Side-chain replacements in a minibinder against a bacterial DUF5615 protein

The target was a bacterial protein containing DUF5615, a domain of unknown function, and the sequence used may cover just one domain of it.

Target sequence: MKVLLDVGVSPRLRRPLREQLGVVAVESAELHNWGSLRDDELLAAAKRGGFTAFVTTDKRMAAEQPHAPVAIIAVDHGTRAGLVAGAAGIAEAIRSTRPGEHRLVPIARVRR

The site included an arginine-rich helical stretch (Pro11, Arg12, Arg14, Arg15 and Arg18), the strand residues Glu27 and Ser28, and a helical segment made of Glu30, Leu31 and His32. Ser10 and Asn33 lay in adjoining loops, and Arg80 in another helix.

The starting binder was a 92-residue minibinder with this sequence: LEREIEAIARAVPDPEDQDLIRRVGRANFGELRRLAREARASGGSPAARRAVRAQMQAIRDVHRVFAEEFGPDSEMIRKLRRLMRVEFRAAS

Computed backbone of the complex, before any changes:
Amino acid sequence: MKVLLDVGVSPRLRRPLREQLGVVAVESAELHNWGSLRDDELLAAAKRGGFTAFVTTDKRMAAEQPHAPVAIIAVDHGTRAGLVAGAAGIAEAIRSTRPGEHRLVPIARVRR
Amino acid sequence: LEREIEAIARAVPDPEDQDLIRRVGRANFGELRRLAREARASGGSPAARRAVRAQMQAIRDVHRVFAEEFGPDSEMIRKLRRLMRVEFRAAS
């Protein structure tokens, strides 16, 4: 299992997410210089890189890619504190979502 | 280059983090060197120089991500910053 974090998702999520999922790779898309790829190209690159899940704040991408080669986990905002606090819910969504599926994970707002 | 990337990776204890640093470091600094060679071969065309600068920015983004995750004052980041100085000068 290999998880890709979209550029809008704080890289501080990586360690809590690995703690929830066990021995898995979690990597930010910025580390691969994939930030300029179109959505379909990004998901294809993720599949070629062996990623099985993609975590993003872009709920529209999740809805627009019904046959994506990876599972799409959409979070409703990408603040560092909210994502870290929600890591267990994100991990559960990753475990229960298959390629071609998507899941929305609500993230608690930690400030007004 | 390989020796410096290995030193950066060895500055963190987790083997999964070490592997990530090796892969990311090799890919990003390798691409910078490739683009710099192409820019020199083209006589420094504006498009080739823009590609070198874009790759430098990609490496700055890598530094930002690793600094957030591993700490901006960590030994790993100090070594990464040193390698960036050397490689950016050579590619300029």
């Amino acid at each position: 299992m290999k998880v890709l974090l979209d550029v809008g998702v704080s890289p501080r999520l990586r360690r809590p997410l690995r703690e929830q999922l066990g021995v898995v790779a979690v990597e930010s898309a910025e580390l691969h210089n994939w930030g300029s790829l179109r959505d379909d190209e990004l998901l294809a690159a993720a599949k070629r890189g062996g990623f099985t899940a993609f975590v993003t704040t872009d709920k529209r991408m999740a809805a627009e890619q019904p046959h994506a080669p990876v599972a799409i986990i959409a979070v409703d905002h990408g603040t560092r504190a909210g994502l870290v606090a929600g890591a267990a819910g994100i991990a559960e969504a990753i475990r229960s979502t298959r390629p071609g599926e998507h899941r929305l994970v609500p993230i608690a707002r930690v400030r007004r | 280059l390989e020796r410096e990337i290995e030193a950066i990776a060895r500055a963190v204890p987790d083997p999964e983090d070490q592997d990530l640093i090796r892969r990311v470091g090799r890919a990003n600094f390798g691409e910078l060197r490739r683009l710099a060679r192409e820019a020199r071969a083209s006589g420094g065309s504006p498009a080739a120089r823009r590609a070198v600068r874009a790759q430098m920015q990609a490496i700055r983004d890598v530094h930002r991500v690793f600094a957030e995750e591993f700490g901006p004052d960590s030994e790993m980041i100090r070594k990464l910053r040193r390698l960036m100085r050397v490689e950016f000068r050579a590619a300029s």

It met the target mainly through its second and third helices. Binder Asp14, Glu16 and Asp17 faced the target's arginines, binder Arg23 paired with target Glu27, and binder Leu20, Val24, Val62, Val65 and Phe66 gathered around target Leu31. All structures and binding effects described here were calculated, not measured. Each design made one replacement in the incumbent, meaning the best design up to that point, and was compared with it.

The first design, Glu69Leu in the binder's third helix, was predicted to boost binding. The glutamate had lain against target Arg14 and formed a salt bridge with it. Leucine gave up the bridge but stayed against Arg14 and also reached target Pro11. A proline ring and the carbon stem of an arginine both offer nonpolar surface, and covering it was probably worth more than an exposed ion pair. This design became the incumbent.

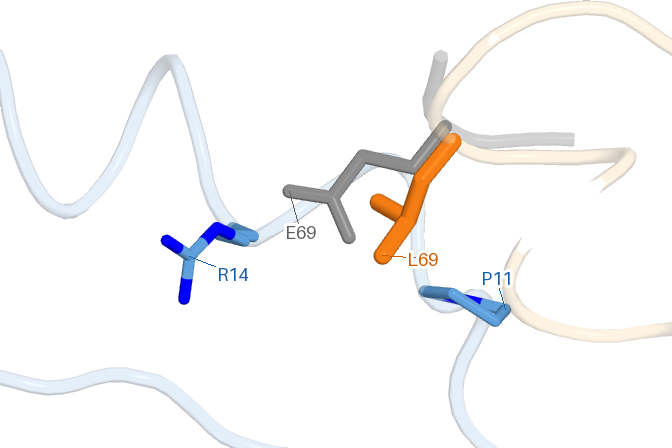
Glu69Leu beside target Pro11 and Arg14, with the old side chain in gray, the new one in orange and the target's residues in blue. In every panel, a dashed line is a polar contact in that particular model; the text follows the consensus of the predictions, so the two can differ.

Arg64Glu, in the same helix, was predicted to diminish binding sharply. The arginine had formed a salt bridge with target Glu30, and the variant could not be placed on the target with confidence. Reversing the charge presumably turned attraction into repulsion, in an area where binder Asp61 already sat close to Glu30.

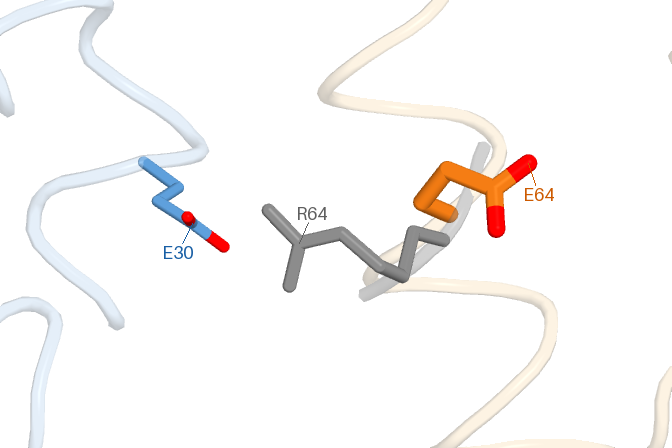
Arg64Glu with target Glu30.

With Phe66Leu, predicted binding fell a long way. The phenylalanine had rested against target Leu31, and the leucine version gave no reliable complex. Leucine is hydrophobic too, but it may have lacked the reach and broad face needed to fill this side of the cluster.

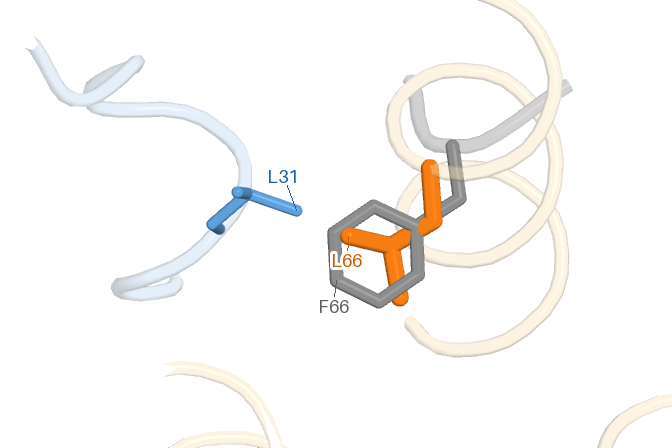
Phe66Leu with target Leu31.

Val65Ala was also predicted to diminish binding greatly. This third-helix valine had touched target Pro11, Glu30 and Leu31, spanning separate segments of the site. The modelling found no dependable arrangement with alanine, whose lone methyl group would probably leave a hollow in the middle of the interface.

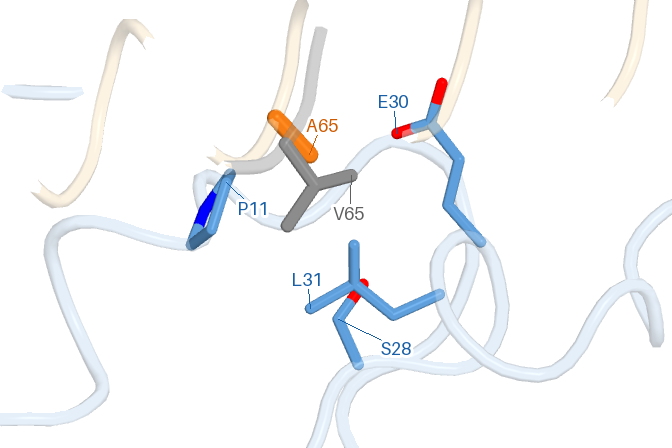
Val65Ala among target Pro11, Ser28, Glu30 and Leu31.

At the same position, Val65Thr brought another large predicted loss, with the binding geometry again uncertain. Threonine has nearly the shape of valine but swaps a methyl for a hydroxyl, which is costly to bury without a hydrogen-bond partner. Together with the alanine result, this suggested that the space between target Pro11 and Leu31 needed both filling and nonpolar character.

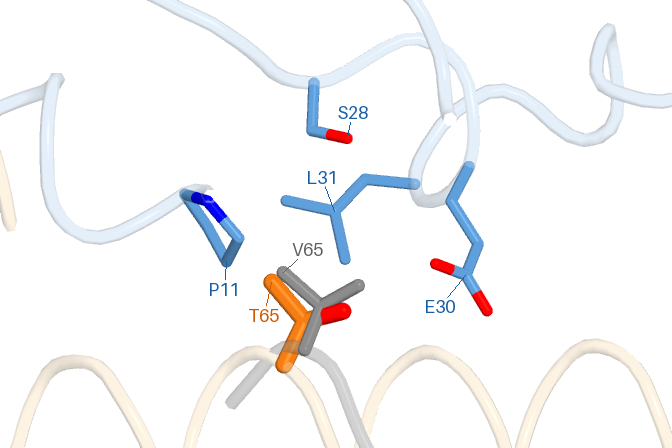
Val65Thr among target Pro11, Ser28, Glu30 and Leu31.

In the binder's second helix, Leu20Phe was predicted to diminish binding heavily. Leucine had fitted against target Glu27 and Leu31, whereas the phenylalanine variant had no trustworthy docked structure. A larger, rigid ring may simply not have fitted the available space.

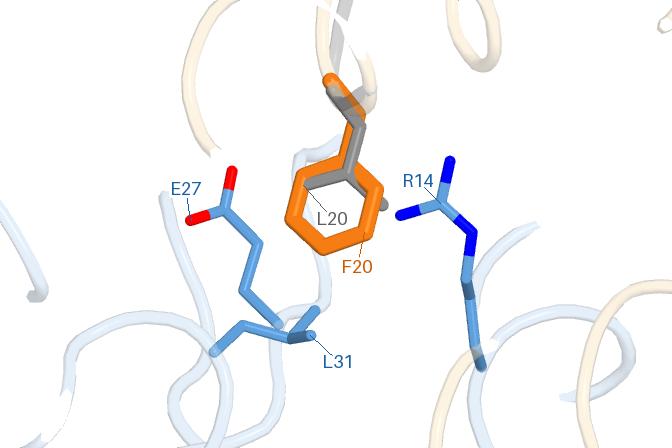
Leu20Phe, laid onto the earlier design's pose, with target Arg14, Glu27 and Leu31.

Asp61Leu, back in the third helix, left predicted binding much weaker. The aspartate had been near target Glu30, a like-charge pairing that looked unfavorable, yet replacing it left the complex poorly defined. The contacts did not explain this. One possibility is that Asp61 helped position binder Arg64, about a helical turn away.

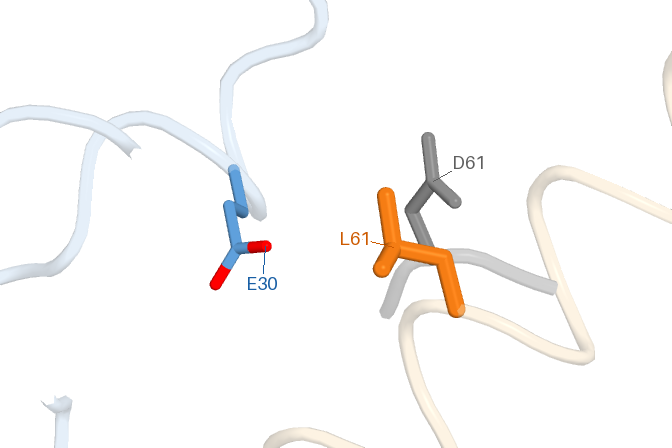
Asp61Leu with target Glu30.

Asn28Gln, in the second helix, was predicted to boost binding. Asparagine had only grazed target Leu31. Glutamine, longer by one methylene, hydrogen-bonded to the backbone of Leu31 and to target Asn33, so the extra length apparently brought the amide within range of its partners. Elsewhere, binder Gln55 gained a hydrogen bond to Asn33, while binder Ala58 eased away from that residue. The replacement joined Leu69 in the incumbent.

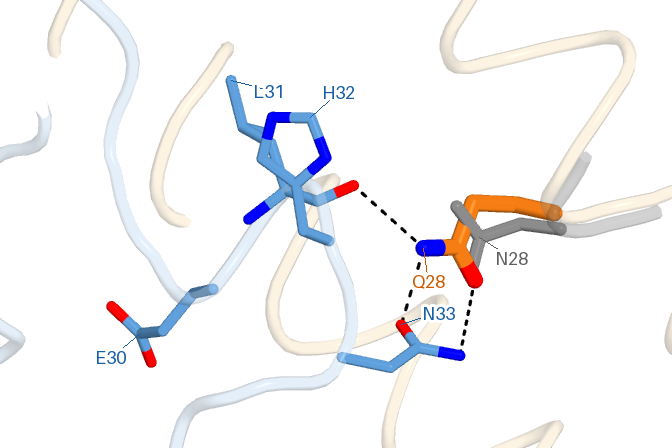
Asn28Gln beside target Glu30, Leu31, His32 and Asn33.

Trimming that side chain with Gln28Ala was predicted to diminish binding severely. Alanine could not supply the glutamine's hydrogen bonds to target Leu31 and Asn33, and no convincing complex emerged. That supported the idea that the amide was doing useful work.

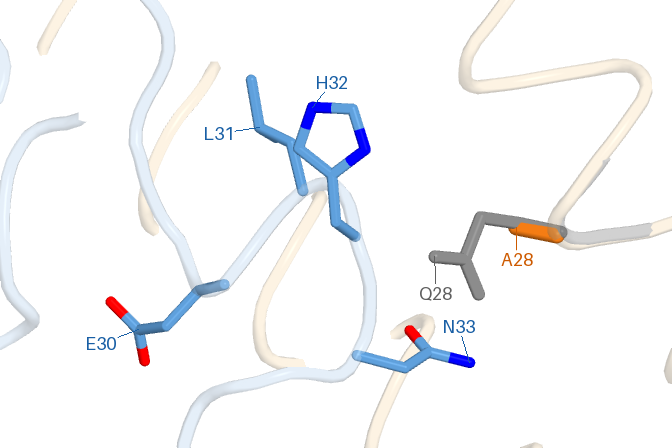
Gln28Ala, laid onto the earlier design's pose, with target Glu30, Leu31, His32 and Asn33.

For Ala58Ile in the third helix, the prediction was a steep drop in binding. Alanine had made only glancing contact with target Asn33, and isoleucine pressed against it. More contact did not help here, perhaps because a bulky nonpolar group crowded the polar residue that binder Gln28 and Gln55 had been engaging.

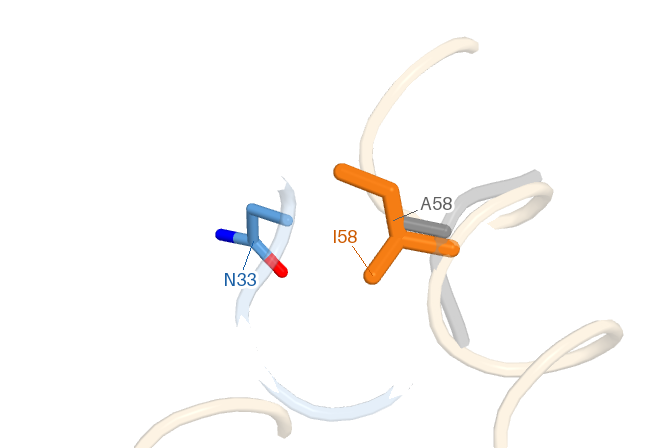
Ala58Ile with target Asn33.

Phe66Gln was predicted to diminish binding by a wide margin. The ring that had lain against target Leu31 gave way to a flexible polar side chain, and the binder's placement became doubtful. Since leucine had also fared badly, the position seemed to need a large nonpolar surface, possibly an aromatic one.

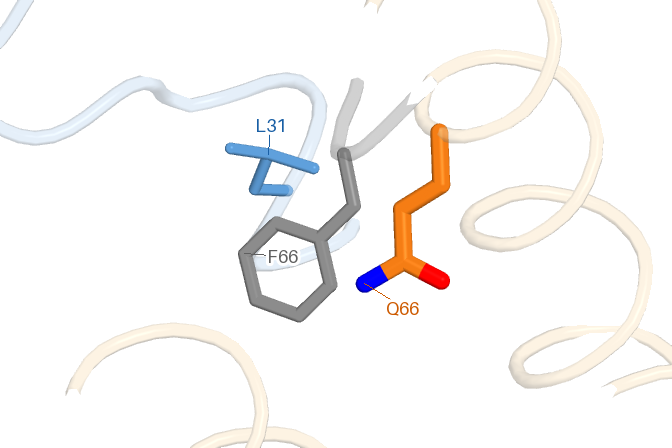
Phe66Gln with target Leu31.

One turn earlier in that helix, Val62Tyr greatly reduced predicted binding. Both valine and tyrosine sat against target Leu31, so the contacts alone did not account for the difference. Tyrosine is far larger and carries a hydroxyl, and it may have strained a cluster that valine already filled.

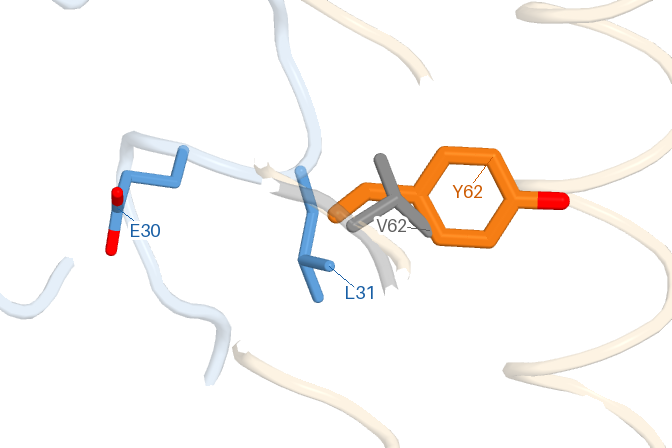
Val62Tyr with target Glu30 and Leu31.

Glu68Gln, also in the third helix, was predicted to leave binding about the same. In the incumbent, the glutamate hydrogen-bonded to target Ser10, lay against Pro11 and Arg12, and formed a salt bridge with Arg80. Glutamine retained the Pro11 contact and made a backbone hydrogen bond with Arg12, but lost the links to Ser10 and Arg80. The charge therefore seemed dispensable, or its loss was offset. The incumbent kept Glu68.

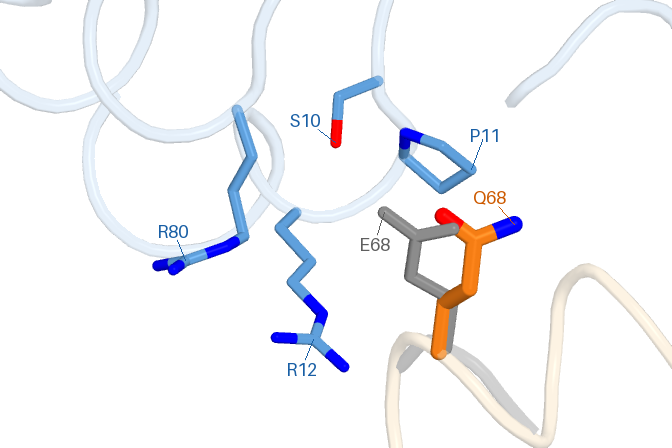
Glu68Gln with target Ser10, Pro11, Arg12 and Arg80.

Gln28Phe was predicted to diminish binding drastically. The hydrogen bonds to the target's Leu31 backbone and Asn33 were beyond a phenyl ring, and the variant could not be docked reliably. With a small and a large nonpolar residue both doing poorly, and asparagine trailing glutamine, this spot appeared to call for a polar group at the right distance.

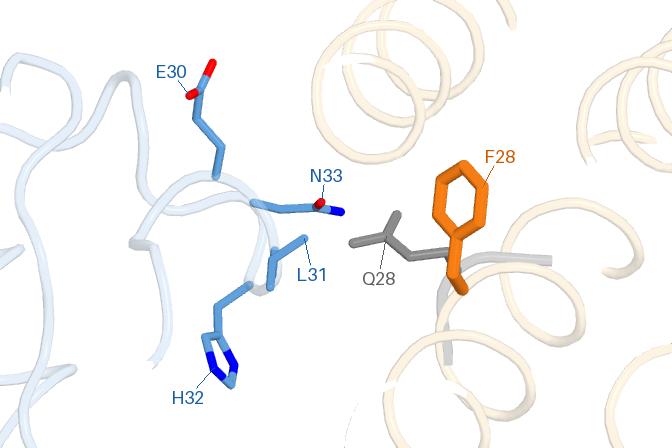
Gln28Phe, laid onto the earlier design's pose, with target Glu30, Leu31, His32 and Asn33.

Ala58Gly was predicted to boost binding. Alanine had brushed target Asn33, and glycine brushed both Asn33 and Glu30. Farther off, binder Glu16 gained a salt bridge with target Arg18. Glycine usually costs some helix stability, but removing the methyl may have let the binder settle more favorably, which would fit the poor showing of isoleucine. The local contacts changed too little to be sure. Gly58 was carried into the incumbent.

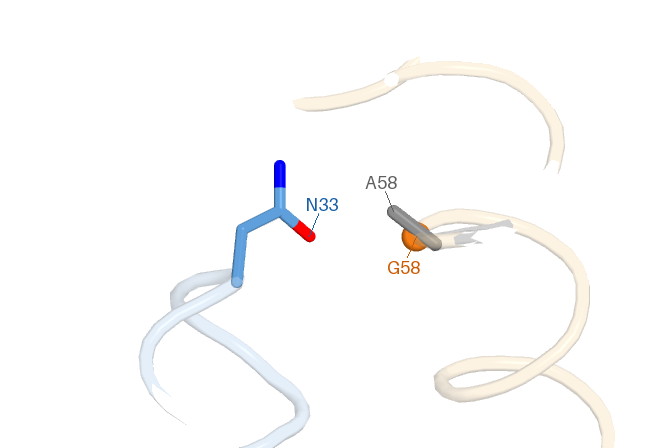
Ala58Gly with target Asn33.

Leu69Gln came with a large predicted decrease in binding. Leucine had covered target Pro11 and Arg14, and with glutamine the complex was no longer well determined. Glutamine offered neither leucine's nonpolar tip nor the original glutamate's charge, so it probably suited this patch poorly on both grounds.

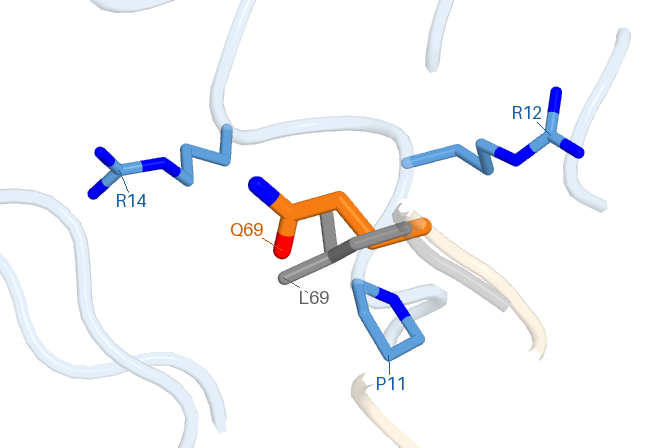
Leu69Gln, laid onto the earlier design's pose, with target Pro11, Arg12 and Arg14.

The best design overall combined Glu69Leu, Asn28Gln and Ala58Gly. It was predicted to bind far better than the starting binder, and its interface was modelled with confidence.

Final sequence: LEREIEAIARAVPDPEDQDLIRRVGRAQFGELRRLAREARASGGSPAARRAVRAQMQGIRDVHRVFAELFGPDSEMIRKLRRLMRVEFRAAS

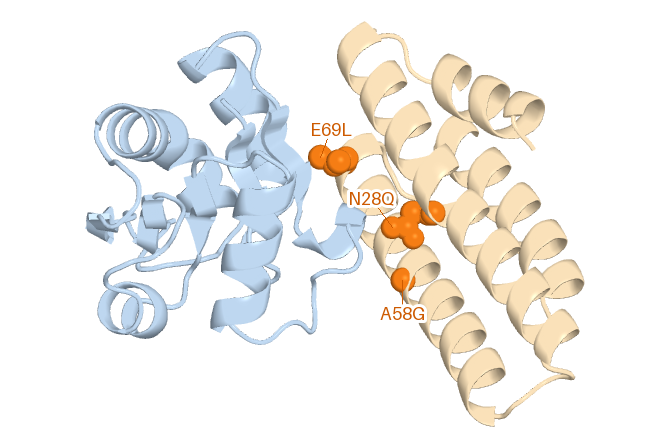
The whole final complex, with the target in pale blue, the binder in pale orange and the side chains that differ from the start as orange spheres.

For this target, the predictions favored a closely fitted nonpolar cluster around target Leu31 and Pro11. On the binder, that meant leucine at 20, valine at 62 and 65, phenylalanine at 66 and leucine at 69, with Val24 contributing but untested. They argued against aromatic bulk at 20 or 62, smaller side chains at 65 or 66, and polar ones at 65, 66 or 69.

Around that cluster, they favored glutamine at binder position 28 to reach the target's Leu31 backbone and Asn33, and as little side chain as possible at 58. Facing target Glu30, they favored keeping Arg64 and Asp61, and avoiding an acid at 64 or leucine at 61. Position 68 accepted either glutamate or glutamine. Binder Asp14, Glu16, Asp17 and Arg23 complemented the charges of target Arg14, Arg15, Arg18 and Glu27 in the final model, although no replacement tested how much they mattered.